User: The target is an HTH LytTR-type domain-containing protein from Prevotellaceae, possibly just one domain of it.

Target sequence: MDKKYILLSNSNTLIKIPIECLVCIMSDGSYSIVSLIDRTTYTFSFNLHSFEIFLESQLGLESQKFIRVGKSLIVNSEYIFSIDIQKQEIVLSDHEMRIKLHQKASKEALKELKSIIEESINKKRIKI

Starting minibinder: ESFFFRGFRRRNRLLRKGLEIFIEEGSEKADATMKKNGFSEEMRKSVLKLTPEEAKEKIASLLI

Where does the binder sit?

Reply: Across a site that includes the target's hydrophobic L61, I67 and I116, its acidic E56, E112 and E119, and its R68, G70 and K71. Every structure and binding verdict here comes from prediction, not measurement. Each variant is compared with the parent sequence, the best design up to that point.

User: Tighter or looser binding after F4Y, M43Q and L63Q?

Reply: Looser, by prediction, so the parent sequence stays. In the parent, binder F4 lies against target R68, G70 and K71, M43 against target L61 and its neighbors, and L63 against target I67 and I116. The variant has no reliable pose. Polar glutamines may suit those greasy patches poorly, but no mutation is isolated.

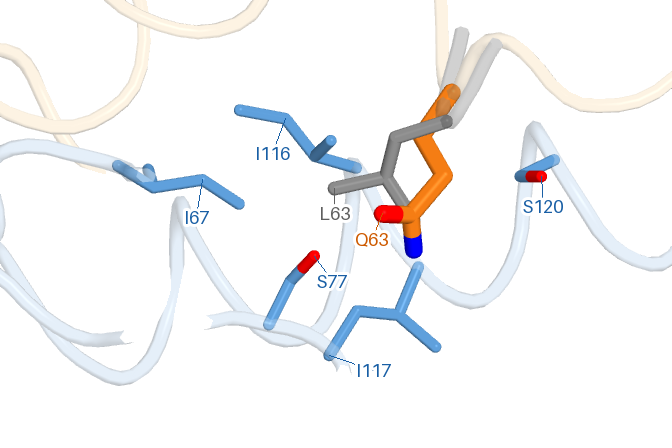
L63Q overlaid on the parent pose near target I67 and I116, with the old side chain gray, the new one orange and target residues blue. Each close-up shows one of several predicted models, with close polar atoms joined by dashes; the text counts only contacts that most of the models share.

User: Would S2T and L50V make it bind any differently?

Reply: Yes, far more weakly in the prediction. Binder S2 only grazes target E112, while binder L50 rests on target L61. The variant cannot be placed confidently; perhaps the shorter valine fails to reach that leucine.

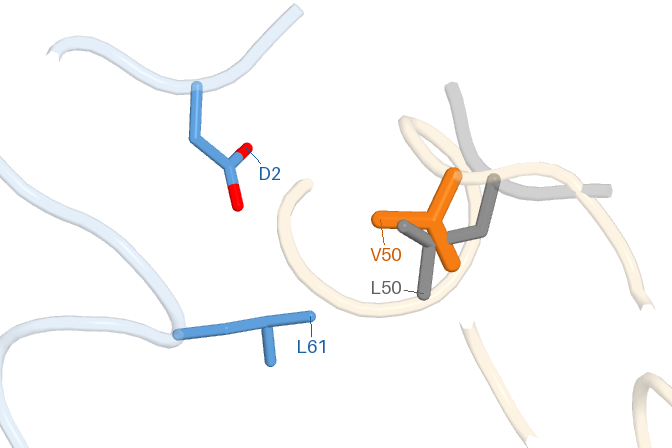
L50V beside target D2 and L61.

User: Rate L63Y with I64V as positive, negative or null for affinity.

Reply: Strongly positive, as modelled, and both are carried forward. In the binder's tail, Y63 keeps leucine's packing against target I67, I116 and S120, reaches I117 and hydrogen-bonds to S77. Binder V64 gives up isoleucine's contact with target I116. A larger ring with a polar tip plausibly suits this partly polar patch, though the mutations come as a pair.

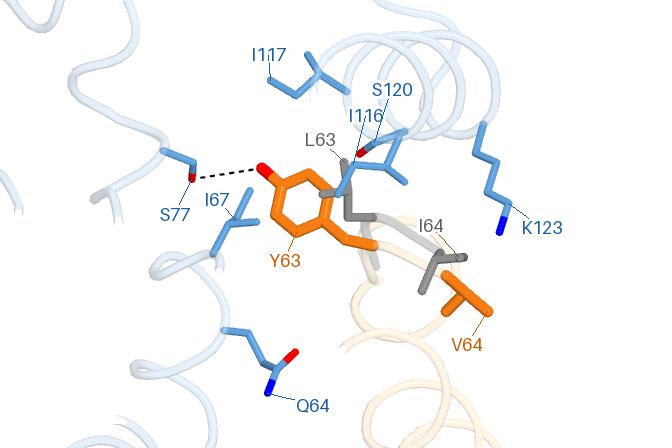
L63Y and I64V near target I67, S77 and I116, with the old binder overlaid on the new pose.

User: Tighter or looser with F4L, F8Y and S40N?

Reply: Much looser, the prediction says, with no trustworthy pose. In the parent, binder F4 and F8 cover target I67, R68, G70 and K71 between them, and binder S40 hydrogen-bonds to target E56. Removing a ring, adding a hydroxyl beside isoleucine or crowding the serine's place could each hurt.

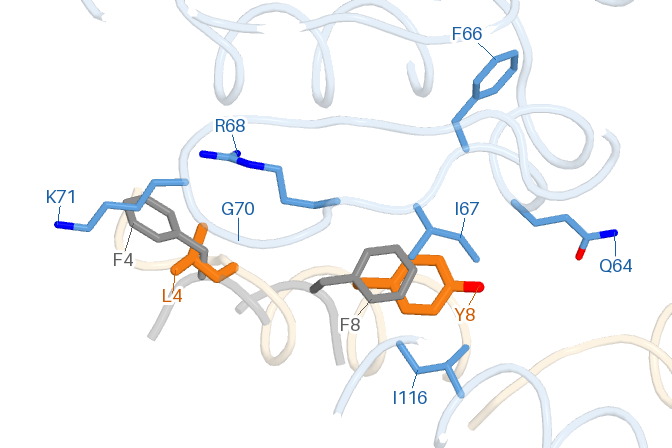
F8Y and F4L near target I67, R68, G70 and K71.

User: Would F4Y and G7R change binding?

Reply: Yes, it is predicted to strengthen, and both join the parent sequence. Binder Y4 covers the same target residues as phenylalanine. Further along the first helix, R7 reaches target H49, where glycine had no steady contact, despite nearing the target's positive R68. That reach may help, as may replacing glycine in a helix, but the credit cannot be divided.

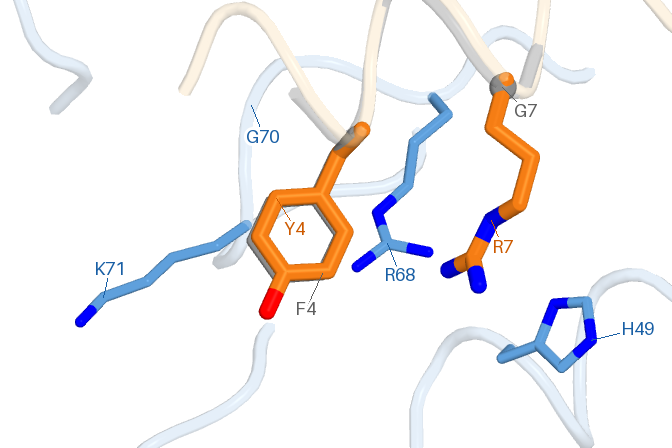
F4Y and G7R with target H49, R68, G70 and K71.

User: How do Y4W and S46Y rate for affinity?

Reply: Strongly negative, as computed. Binder W4 keeps tyrosine's partners, while Y46 in the third helix trades serine's hydrogen bond to the target L61 backbone for one to target E62. The pose shifts, and binder E1 loses contacts. The bulkier rings may not fit the original seating.

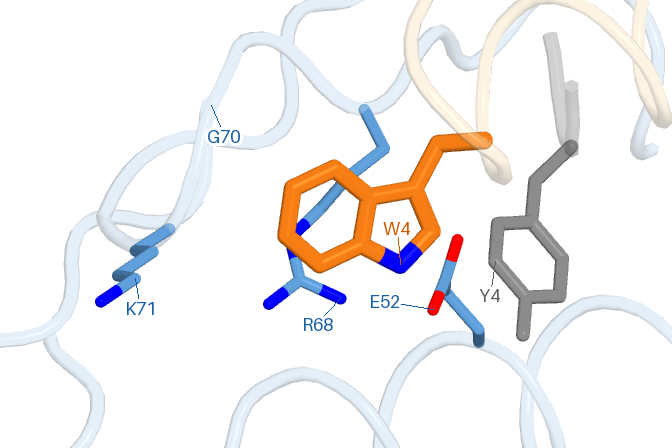
Y4W near target R68, G70 and K71, with the old binder overlaid on the new pose.

User: Tighter or looser after Y4R and R7V?

Reply: Far looser is the prediction, and the pose is uncertain. Arginine at binder position 4 would bring positive charge toward target R68 and K71, where a ring lay. Valine at 7 is short and a poor helix former. Either could contribute.

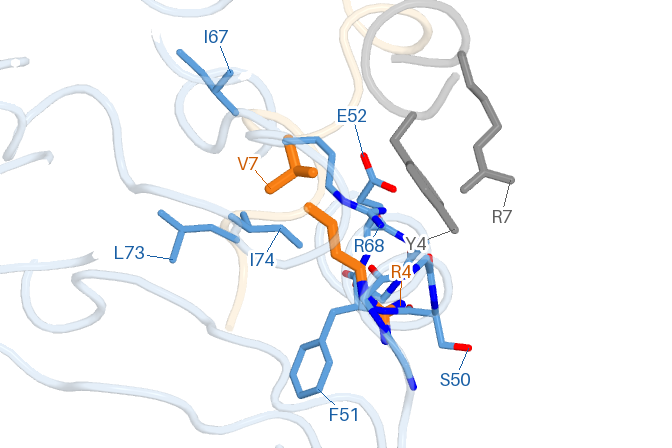
Y4R and R7V overlaid on the parent pose near target H49, E52 and R68.

User: Would the variant with R7M, E42Q and L62F bind differently from the parent sequence?

Reply: Yes, much more weakly, as modelled. Binder M7 loses arginine's contact with target H49. Binder Q42 stays on target S57 but swaps L59 for Q58, and binder F62 meets target Q64 as leucine did. Losing the arginine is a plausible cause, though binder E1 also loses contacts.

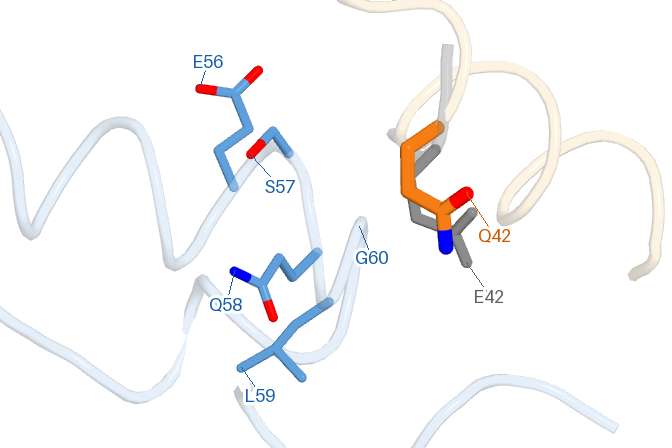
E42Q beside target S57, Q58 and L59.

User: Positive, negative or null for Y4L with S61I?

Reply: Negative for predicted affinity. Binder L4 still touches target G70 and K71 but no longer R68, suggesting that a flat ring suits that arginine better. Binder I61 settles against target K124, which serine only brushed, without rescuing the variant.

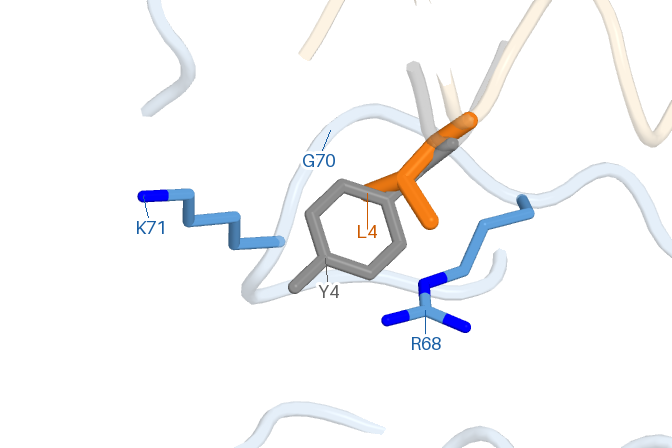
Y4L with target R68, G70 and K71.

User: Tighter or looser after E1M, T33Y and M34L?

Reply: Tighter, by prediction, and all three are kept. Binder E1 had touched target G70, K71, S106 and E108; M1 merely skims target E112, while binder S2 gains hydrogen bonds to that glutamate. Removing a negative charge near target E108 may help. Binder positions 33 and 34 have no steady target contact before or after, so contacts cannot explain any part they play.

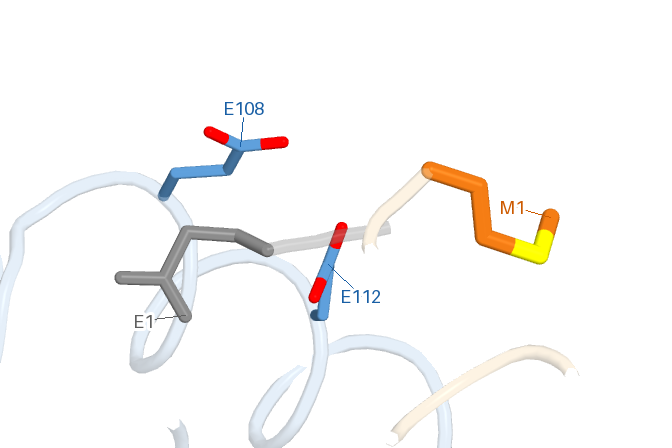
E1M near target E108 and E112, with the old binder overlaid on the new pose.

User: Would F5Y and K58E make a difference?

Reply: Yes, stronger binding is expected, and both enter the parent sequence. Binder Y5 lies on target E112 and I116, as phenylalanine did. Binder E58 stays against target L61 but loses lysine's hydrogen bond to its backbone. Elsewhere, binder N12 gains a hydrogen bond to target Q64. Contacts at the mutated positions do not explain the gain.

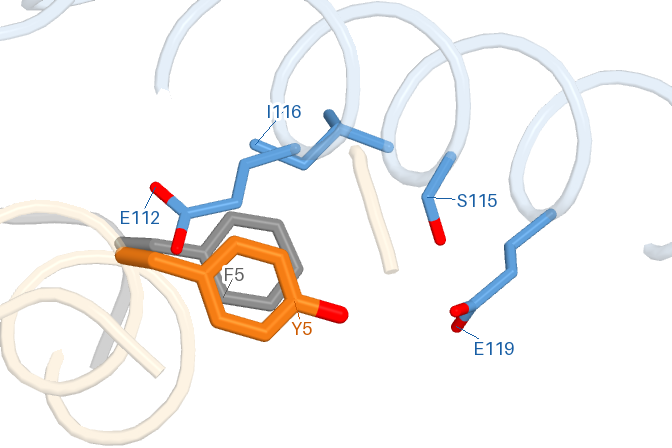
F5Y beside target E112, S115, I116 and E119.

User: Rate M1K with R7Y for affinity.

Reply: Strongly negative in the prediction. Binder position 1 hardly engages the target either way. In the current parent, binder R7 forms a salt bridge with target E52, whereas Y7 only grazes target H49. Binder Y4 also loses a hydrogen bond to target R68. The missing charge pair seems the likeliest cause.

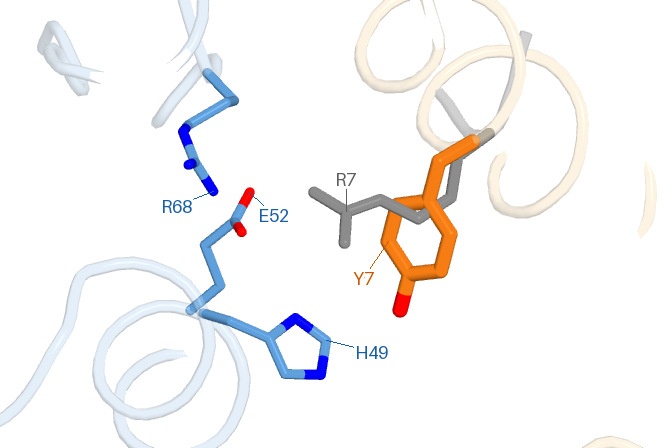
R7Y with target H49, E52 and R68.

User: Tighter or looser with S40A and M43P?

Reply: Much looser, as computed. Binder A40 loses serine's hydrogen bonds to target E56, and P43 loses methionine's packing against target G60 and L61. Proline may also distort the third helix, which would fit binder L50 coming away from target L61.

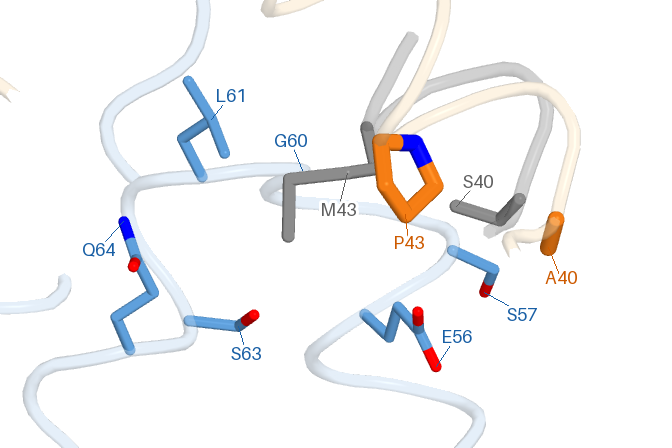
M43P and S40A near target E56, S57, G60 and L61.

User: Would Y4F and Y63L alter binding?

Reply: Yes, it is predicted to weaken. Both restore starting residues and keep most of the packing. However, binder F4 cannot hydrogen-bond to target R68, and binder L63 loses target S77, gaining a backbone hydrogen bond with target S120 instead. This suggests that at least one tyrosine is useful for its hydroxyl.

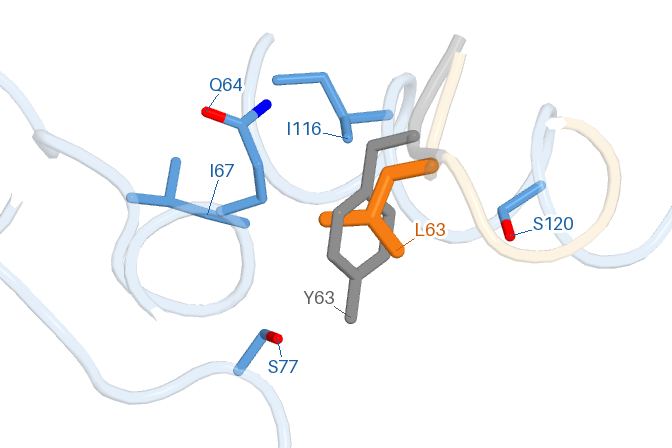
Y63L near target I67, S77, I116 and S120.

User: Are N12Q and S46M positive, negative or null?

Reply: Negative for modelled affinity. Binder Q12 barely reaches target Q64, to which the shorter asparagine hydrogen-bonded. Binder M46 adds contact with target K4 but loses serine's bond to the target L61 backbone. Short polar groups may simply line up better here.

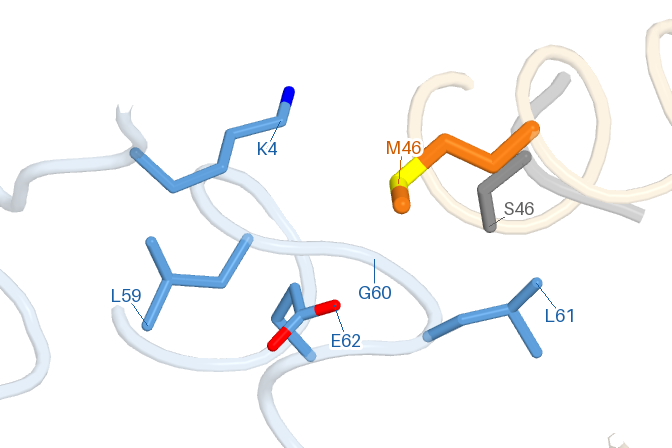
S46M beside target K4, G60 and L61.

User: Tighter or looser after R7F and S40D?

Reply: Far looser, by prediction, with no dependable pose. Phenylalanine cannot replace binder R7's salt bridge to target E52, and aspartate at binder position 40 would face the like-charged target E56. Both are plausible penalties.

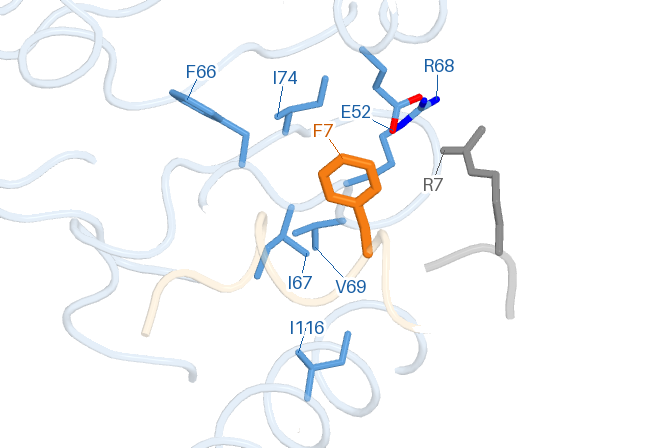
R7F overlaid on the parent pose near target E52 and R68.

User: Would Y4A and S61N leave binding any different?

Reply: Yes, much weaker in the prediction. Binder A4 scarcely touches target R68 and G70, which tyrosine covered. Binder N61 adds a hydrogen bond to target K124 where serine made no steady contact, but binder S2 and R7 lose their bonds to target E112 and E52. The ring may help seat this whole end of the helix.

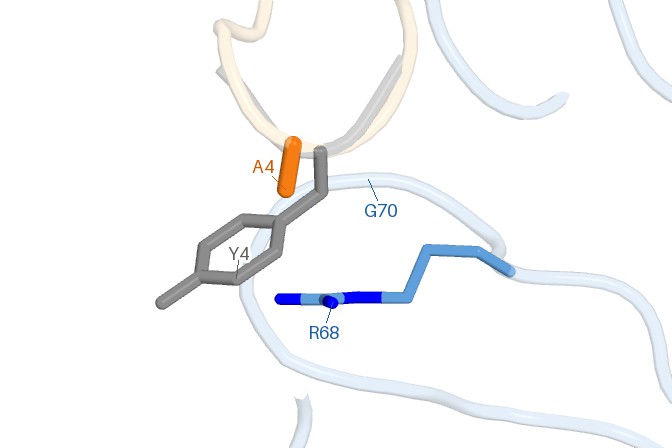
Y4A near target R68 and G70, with the old binder overlaid on the new pose.

User: Which design is best overall?

Reply: The one carrying E1M, F4Y, F5Y, G7R, T33Y, M34L, K58E, L63Y and I64V. It is predicted to bind far better than the start, with a confidently modelled interface.

Final sequence: MSFYYRRFRRRNRLLRKGLEIFIEEGSEKADAYLKKNGFSEEMRKSVLKLTPEEAKEEIASLYV

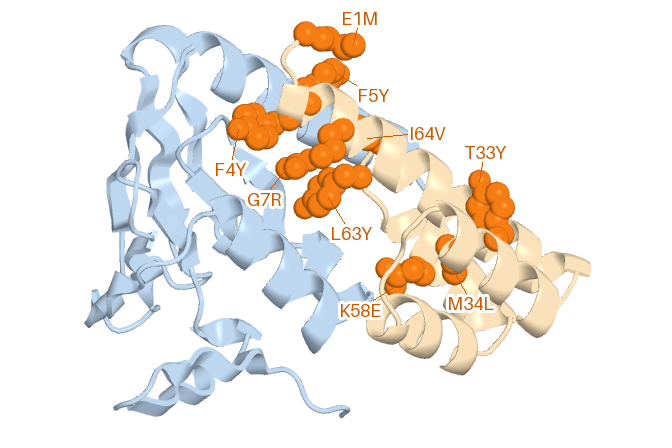
The final complex, with the target pale blue, the binder pale orange and side chains that differ from the start as orange spheres.

User: What does this target want from a binder?

Reply: Since the mutations come in groups, individual preferences are inferences. On the binder's first helix, the predictions favor tyrosine at 4 against target R68, G70 and K71, and arginine at 7 within reach of target E52. Binder aromatics at 5 and 8 cover target I116 and I67, while binder R9 and R11 pair with target E119 and E56.

Further along, they favor serines at binder positions 40 and 46, hydrogen-bonding to target E56 and the L61 backbone, with binder L15, M43, V47 and L50 surrounding that leucine. In the tail, they favor tyrosine at 63, lying on target I67 and I116 while bonding to S77.

The predictions argue against small, aliphatic or positive side chains at binder position 4, uncharged replacements at 7, an acid at 40, proline at 43 and bulk at 46. An added contact is not enough by itself: variants that newly engage target K124 or K4 while giving up established contacts all fare worse.